# Nanobody variants against a Listeria ArsR family regulator

## The starting interface

The starting design was a 115-residue nanobody modelled against an ArsR family transcriptional regulator from Listeria.

Target sequence: MGLDKLISHYYIDPESNNVNYLRILTLVNELRIISKKQIKDFISFEKDLAKSTYDKVLSFLEDNYYIQRINDYRYGKSIIYYITKEGVHFLGSQYAVPNNPYYNIEHHLKINDMLIEGLRVLGNHPFLDSVISERRLVFEAKDAKDAKEAKGRIYKVPDFDFEFLSPAEEVDIIWHFEIELTLKSYTRYNKRIIPHYLNMLDNEYTSQDKIIYVVPTESIQNKLERIMAEIEASKQKKYTNFIIVHFNNYVEKLIELSQDIKTINGNEE

Starting design: QLQLVESGGGLVQAGGSMRLSCAASRNISKFILGWHRQAPGKQRELVAKISKVGSNYADSVKGRFTISRDNTKNTVYLQMNSLKVEDTAVYYCAAFKYFIGALYWGQGTQVTVSS

Predicted starting complex, target first:
């Protein structure tokens, strides 16, 4: 149920003899770096496959150079794949070919875990319309990047988005996810990261969106909450849609938030 | 590089009607569209916005103003009825690209409501 909302660039004929190859290759292209275990977790949202089928499909994709393994001793027991230029081209994908598959492996793998858990909670939500990967967000940002480059600015994208949309129920809300592994400087939080998202929430076009800021330690959570309190006091405004959550509370928080999704026309003044 | 060009402004008597148009230089189907206004000596304020699923209005214009869009013509409209002197302002078309947070502005069109 959730996988098809993530794979947005490619129509995959469900009756195709190649459906498993195309779904797995499309998934690797969408997320750029992904483990074999994570591939199984994503594919299993629709229909799990036999181990031999995963092995056959992944060997075929690797033998054709559409994907490659990452050789990194930190992950030596885990099989991790990345999308190649050949894989991007074979799909006819408009995404940029990754330049360095070894950059930020741990961050990519953690984002994928949070995506999987998010889909377990939200994948069947009646208003969930789409799940937008970082790669798709970067791709969609091209025109705005061009406009901002004329003014010397760069737009930063979230790690992924969940878009809740129902024309019949008048819902149009995005949850923007930021997955953090390491403490940043006070200045980076206070001057760049938090202001970026608060400007979004101050914008009358996105004021009902949520920022889901996921952190690895209570220390980081406390620091962010303190900075938020300082900004709220300075602006005399509360930002209830900027939500800081520890990894351990992620699933519980998503369940709680999903029960409160409200329509545009009468909610959240 | 989205360009927005407003038209339809001018002078109107109180109680009258006026329709503003905004032509976009490219496809606007993925945008949230809006009209803002700036009265003399005041800050720019949102008047109306329209998304894929509905419209929202400032309290001061509810029931009098209607925003609409035609994606095939890349155009957004503001129908203004029962105009008041306090509606006098420069009206700006705006487009917001949802996934990236980019906001584009037109040059503005003057609306003057005489008593």
């Amino acid at each position: 149920m959730g996988l098809d909302k993530l794979i947005s660039h490619y129509y995959i004929d469900p009756e195709s003899n190649n459906v498993n190859y195309l779904r797995i290759l499309t998934l690797v292209n969408e997320l750029r770096i992904i483990s074999k275990k994570q591939i199984k977790d994503f594919i299993s949202f629709e229909k799990d496959l036999a181990k031999s089928t995963y092995d056959k499909v992944l060997s075929f994709l690797e033998d054709n150079y559409y994907i490659q393994r990452i050789n990194d001793y930190r992950y030596g027991k885990s099989i991790i794949y990345y999308i190649t230029k050949e894989g991007v081209h074979f799909l006819g994908s408009q995404y940029a070919v990754p330049n360095n598959p070894y950059y930020n492996i741990e961050h990519h793998l953690k984002i994928n875990d949070m995506l999987i858990e998010g889909l377990r909670v939200l994948g069947n939500h009646p208003f969930l319309d789409s799940v937008i990967s970082e790669r798709r967000l970067v791709f969609e940002a091209k025109d705005a990047k061009d406009a901002k480059e004329a003014k010397g600015r760069i737009y930063k994208v979230p790690d992924f988005d969940f878009e809740f949309l129902s024309p019949a129920e008048e819902v149009d809300i995005i949850w923007h996810f930021e997955i953090e592994l390491t403490l940043k400087s006070y200045t980076r939080y206070n001057k760049r990261i938090i202001p970026h998202y608060l400007n979004m929430l101050d914008n009358e076009y996105t004021s009902q969106d949520k920022i889901i800021y996921v952190v690895p330690t209570e220390s980081i959570q406390n620091k962010l909450e303190r900075i938020m309190a300082e900004i709220e006091a300075s602006k005399q405004k509360k930002y209830t849609n900027f939500i800081i959550v520890h990894f351990n509370n992620y699933v519980e928080k998503l369940i709680e938030l999903s029960q409160d999704i409200k329509t545009i026309n009468g909610n959240e003044e | 590089q989205l360009q927005l060009v407003e038209s339809g402004g001018g002078l109107v008597q109180a109680g009258g009607s006026m329709r503003l148009s905004c032509a976009a230089s490219r496809n606007i189907s993925k945008f949230i569209l809006g009209w803002h206004r700036q009265a003399p000596g005041k800050q720019r304020e949102l008047v109306a916005k329209i998304s894929k699923v509905g419209s929202n209005y400032a309290d001061s214009v509810k029931g009098r103003f209607t925003i609409s869009r035609d994606n095939t013509k890349n155009t957004v409209y503001l129908q203004m009825n029962s105009l008041k002197v306090e509606d006098t302002a420069v009206y700006y078309c705006a487009a917001f690209k949802y996934f990236i947070g980019a906001l584009y502005w037109g040059q503005g069109t003057q609306v003057t409501v005489s008593s």

All structures and binding changes here were computed, and none was confirmed by measurement. Numbering is sequential along each chain rather than by an antibody scheme.

The binder surrounded target Tyr205 with Ile32, His36, Lys49, Phe96 and Leu103. Its CDR2 loop lay along the target's acidic stretch from Glu163 to Asp172. CDR3 reached target Ile174 and the helix carrying Glu140, while Arg26 in CDR1 paired with target Asp143.

## CDR2, CDR3 and the acidic surface

Under V53S, predicted affinity for the target went up sharply. The CDR2 valine had rested against target Leu165, Pro167 and Glu170 through Asp172. Serine kept most of that packing and added hydrogen bonds to Asp172 and the backbones of Ser166 and Val171, as the binder shifted position. A small hydroxyl probably suited these polar groups, at least with the surrounding loop as it then stood. This variant became the baseline.

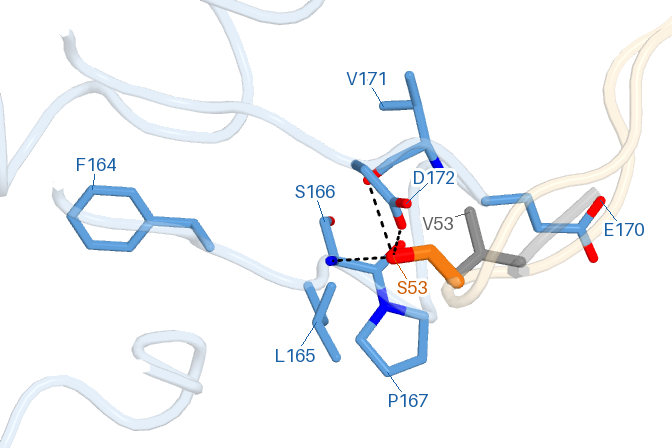
V53S, with the old side chain in gray, the new one in orange and target residues, including Ser166, Val171 and Asp172, in blue. The close-ups each come from a single predicted structure, whose polar contacts are dashed; the discussion ignores those that don't recur across predictions.

For S51Y with K52I, the computed call was far worse. Tyr51 traded serine's hydrogen bond to target Asp172 for packing against Val171 and Asp172, and binder Ser53 lost its bond to target Ser166. Ile52 kept the lysine's contacts but lacked its charge. Crowding or the loss of a positive charge beside acidic residues could have been responsible, and neither swap was kept.

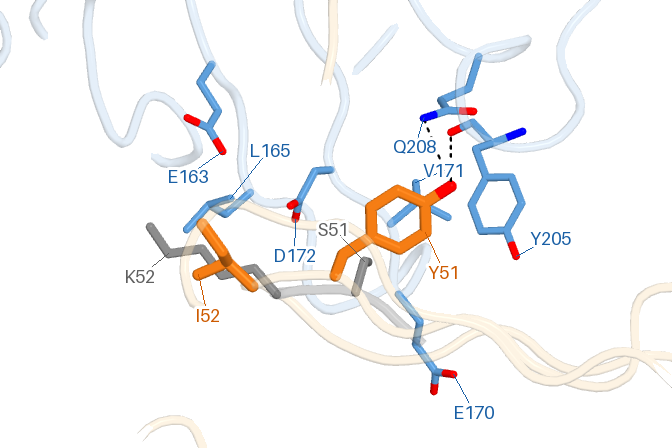
S51Y and K52I beside target Glu163, Leu165, Val171 and Asp172.

Under S51G and Y98R, predicted binding was better. Gly51 gave up the hydrogen bond to target Asp172. In CDR3, Arg98 still lay against target Ile174 and Thr206, and replaced tyrosine's hydrogen bond to Asp209 with a salt bridge. Charge pairing and extra room in CDR2 were both plausible contributors. The two swaps entered the baseline together.

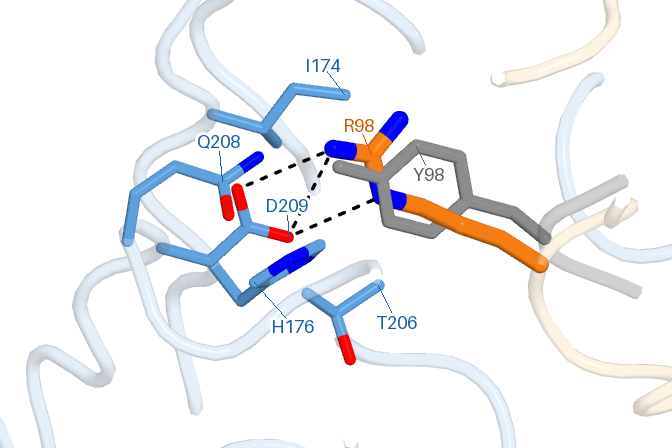
Y98R with target Ile174, Thr206 and Asp209.

With N56A and K97S introduced, modelled affinity rose. Asn56 had made no stable contact, and Ala56 only grazed target Glu169 and Glu170. Ser97 lost the lysine's salt bridge to target Asp146. The binder settled differently, however: its Lys49 paired with target Glu170, and its Ser55 backbone bonded to that of Glu169. The gain may have come from this repositioning, and both swaps were carried forward.

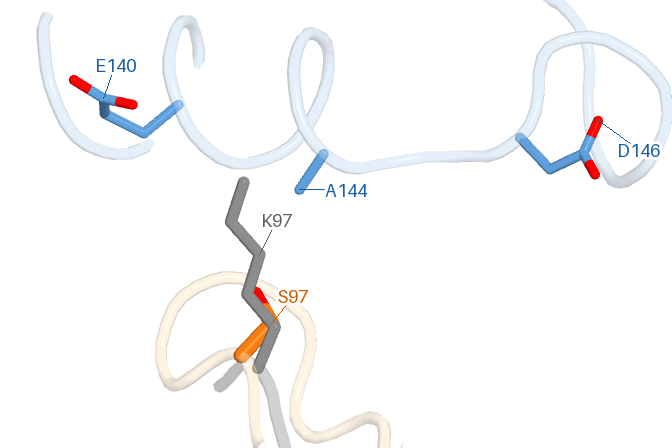
K97S near target Glu140, Ala144 and Asp146.

## CDR1, CDR3 and the Glu140 helix

R26Q and Y104A modified the binder next, and its predicted affinity held steady. Arg26 had no lasting partner in this baseline, and glutamine only brushed target Ala147. Ala104 lost tyrosine's hydrogen bond to the backbone of target Ala144, which appeared dispensable. The baseline was unchanged.

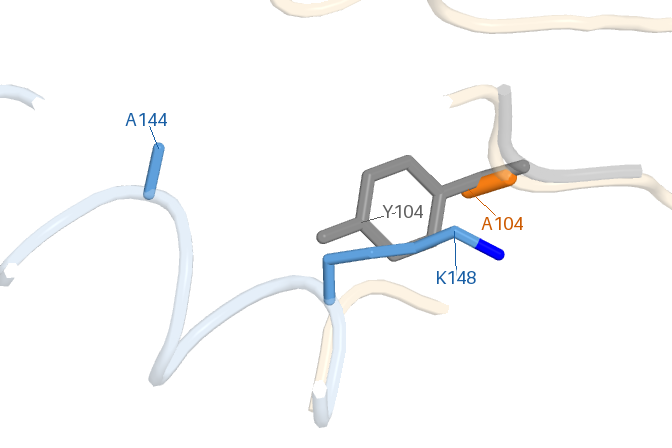
Y104A beside target Ala144 and Lys148.

For K30Y, the predicted outcome was a large loss of affinity. Lys30 in CDR1 had formed a salt bridge with target Glu140. Tyrosine packed against that glutamate and hydrogen-bonded to it, but could not offset its charge. Contacts also changed at binder Ile32, Ser55 and Arg98, so the cost may have reflected wider disturbance by the ring more than the bridge alone. The baseline kept lysine.

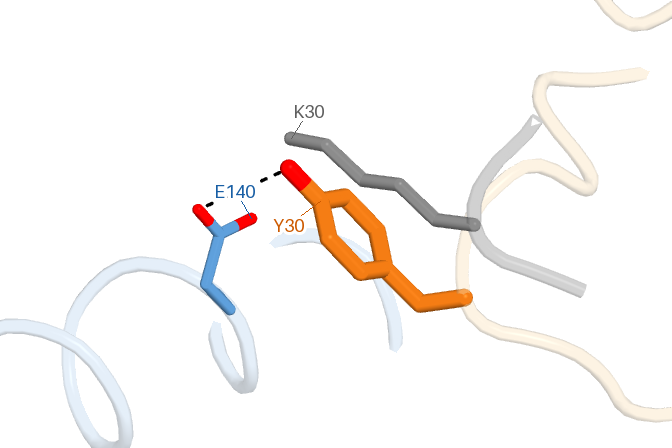
K30Y next to target Glu140.

Under I100S, computed affinity stayed about level. Isoleucine had touched target Ala141, Ala144 and Lys145, whereas serine reached only Ala144. Broad hydrophobic contact with this end of the helix seemed unnecessary. The swap was not adopted.

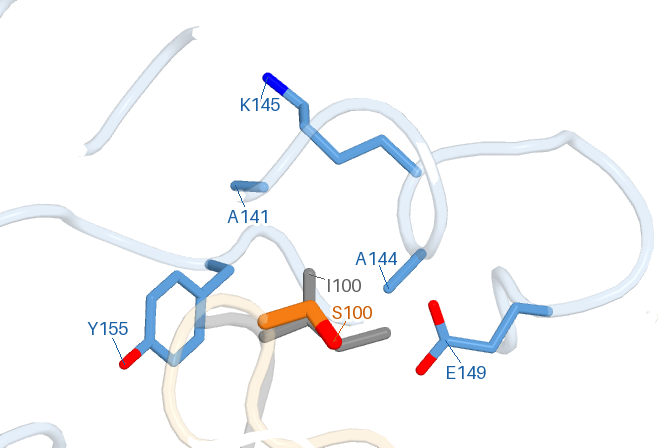
I100S with target Ala141, Ala144 and Lys145.

For G101L with L103I, the prediction was no real difference. Gly101 had skimmed target Tyr155, and leucine found new packing on Met200. Ile103 lay against target Tyr205 as its isomer had. The added nonpolar contact brought no evident benefit, and the baseline stood.

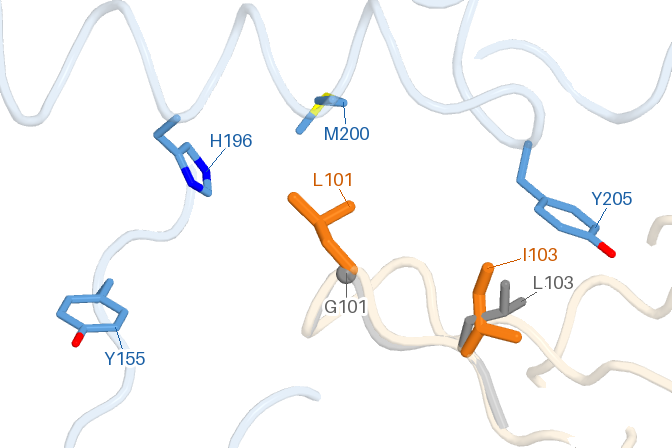
G101L and L103I among target Tyr155, Met200 and Tyr205.

## The Asp172 strand and its neighbouring loop

Under G54T and S55A, modelled binding was essentially unaffected. Thr54 hydrogen-bonded to the backbone of target Glu170, which glycine had hardly touched, while Ala55 lost the backbone bonds to Glu169 and Glu170. The changes may have cancelled, or each may have mattered little. Neither was retained.

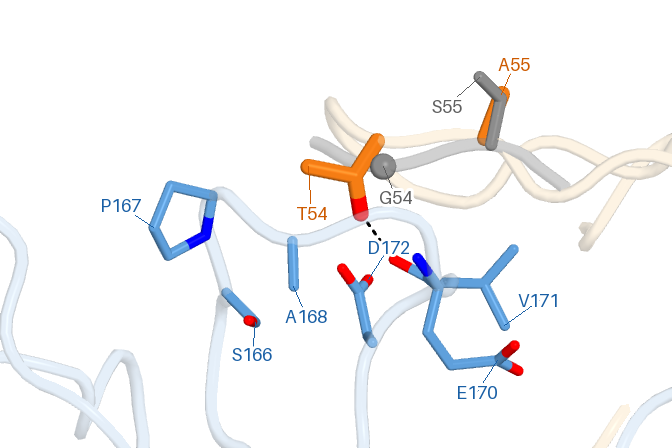
G54T and S55A beside target Ser166, Glu170 and Val171.

With G51K and L103N introduced, predicted affinity fell. Lys51 made much more contact than glycine, packing against target Val171 and Asp172 and forming a salt bridge with Asp209. But the binder moved, breaking the bridges from its Lys49 and Lys52 to target Glu170 and Asp129. Asn103 also exchanged leucine's packing on target Tyr205 for a hydrogen bond to Asn203. Either swap could have outweighed the new contacts, and both were dropped.

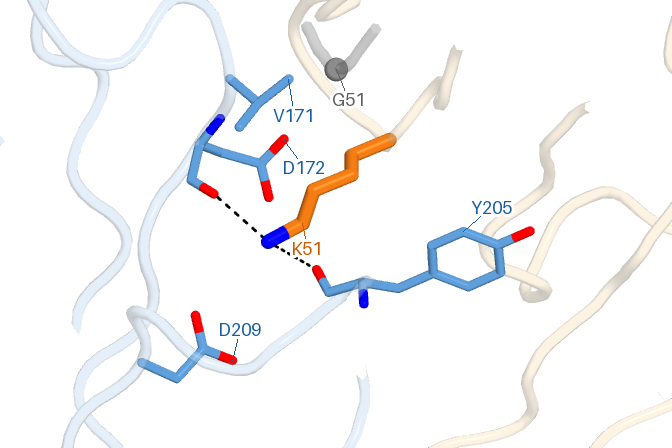
G51K with target Val171, Asp172, Tyr205 and Asp209.

When the binder was modified through K52H and R98M, its computed affinity fell steeply. His52 kept the backbone bond to target Asp172 but lost lysine's salt bridges to Asp129 and Glu163. Met98 still touched target Ile174 but lost arginine's bridge, by then made with Asp161. Removing two positive charges from an acidic site was the likely cause, though their shares could not be separated. The baseline kept both charges.

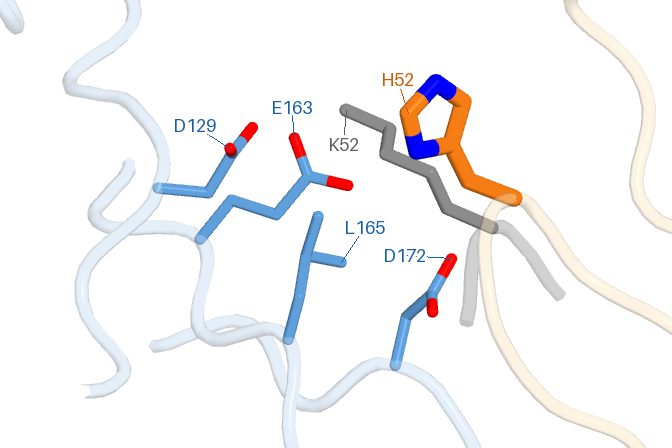
K52H near target Asp129, Glu163 and Asp172.

For S55A with S97D, the predicted outcome was little change in affinity. Ala55 again lost the backbone bonds to target Glu169 and Glu170, and Asp97, like serine, scarcely reached Ala144. Binder Lys30 also lost its bridge to target Glu140, suggesting that this bridge alone did not explain K30Y. The variant was set aside.

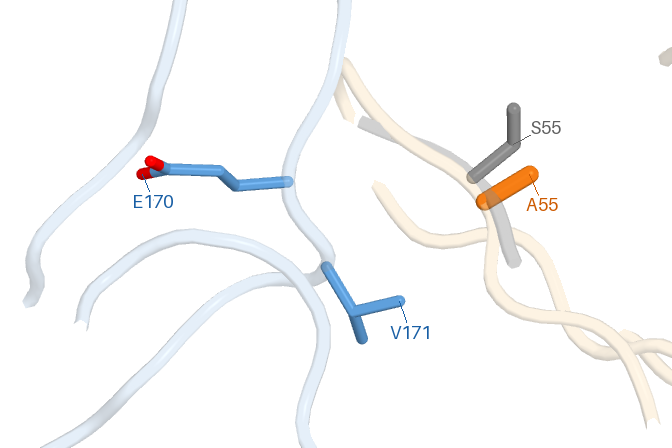
S55A beside target Glu170 and Val171.

Under S53V and G54T, expected affinity held steady. Val53 packed against target Leu165, Pro167 and Asp172, bonding to Asp172 through its backbone where serine had used its hydroxyl. Thr54 added packing along target Glu170 through Asp172. Serine's earlier advantage thus appeared to depend on context, with threonine or the intervening swaps perhaps compensating. The baseline retained Ser53 and Gly54.

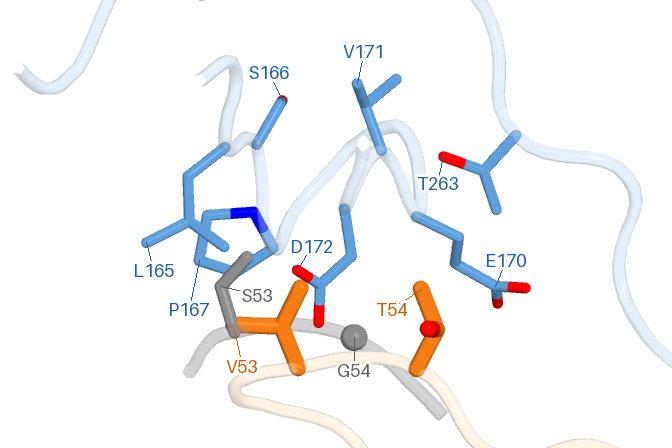
S53V and G54T with target Leu165, Pro167, Glu170 and Asp172.

For S55T, the computed call was about the same. Threonine preserved the bonds to target Glu169 and Glu170, as was reasonable for contacts made between backbones. Serine stayed.

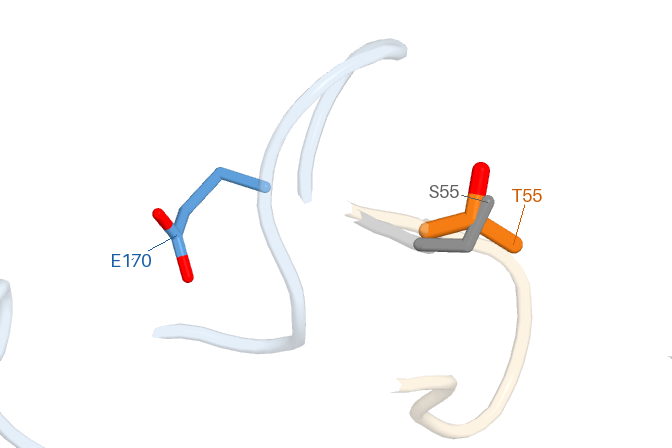
S55T next to target Glu170.

## CDR3 against the helix

Under F99R and Y104I, predicted binding was largely unaffected. Phe99 had packed against target Leu137 and Glu140, whereas arginine formed salt bridges with Glu140, Asp143 and Glu149. Ile104 exchanged the bond to target Ala144 for packing on Ala150, and binder Arg98 lost its bridge to Asp161. These losses, or the cost of stripping water from charged groups, may have offset the new bridges. Neither swap was kept.

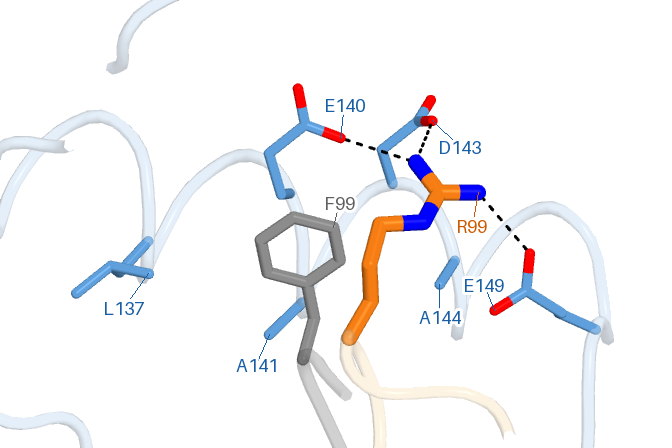
F99R among target Leu137, Glu140, Asp143 and Glu149.

## The whole interface

The best design carried S51G, V53S, N56A, K97S and Y98R, and was predicted to bind far better than the start, with a confidently modelled interface.

Final design: QLQLVESGGGLVQAGGSMRLSCAASRNISKFILGWHRQAPGKQRELVAKIGKSGSAYADSVKGRFTISRDNTKNTVYLQMNSLKVEDTAVYYCAAFSRFIGALYWGQGTQVTVSS

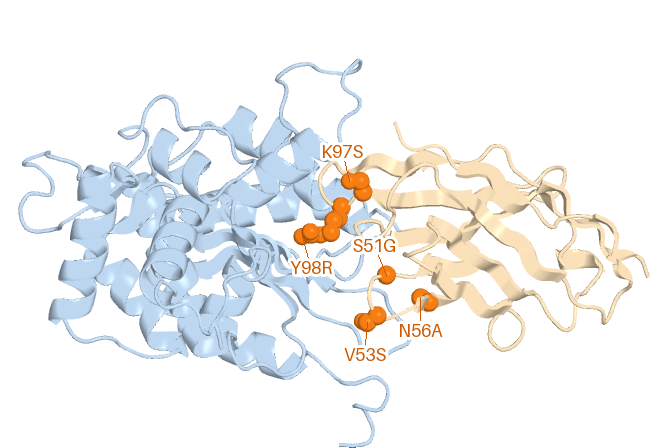
The final complex, with the target in pale blue, the binder in pale orange and side chains that differ from the start as orange spheres.

The predictions favored a binder that met this acidic surface with well-placed positive charges: Lys30 and, on the evidence of paired swaps, Lys52 and Arg98. Beside target Asp172 they favored small residues, with glycine at binder position 51 and serine at 53, although valine was tolerated there alongside Thr54. Binder Ile32, His36, Leu46, Lys49, Phe96 and Leu103 enclosed target Tyr205. Of these only position 103 was varied, and a hydrophobic side chain looked safer there.

Binder positions 26, 54, 55, 99, 100, 101 and 104 accepted the swaps tried. The changes to avoid were tyrosine at 30, probably bulk at 51, and removing the charges at 52 and 98 together. Extra salt bridges did not reliably improve predicted binding when existing contacts were lost in exchange.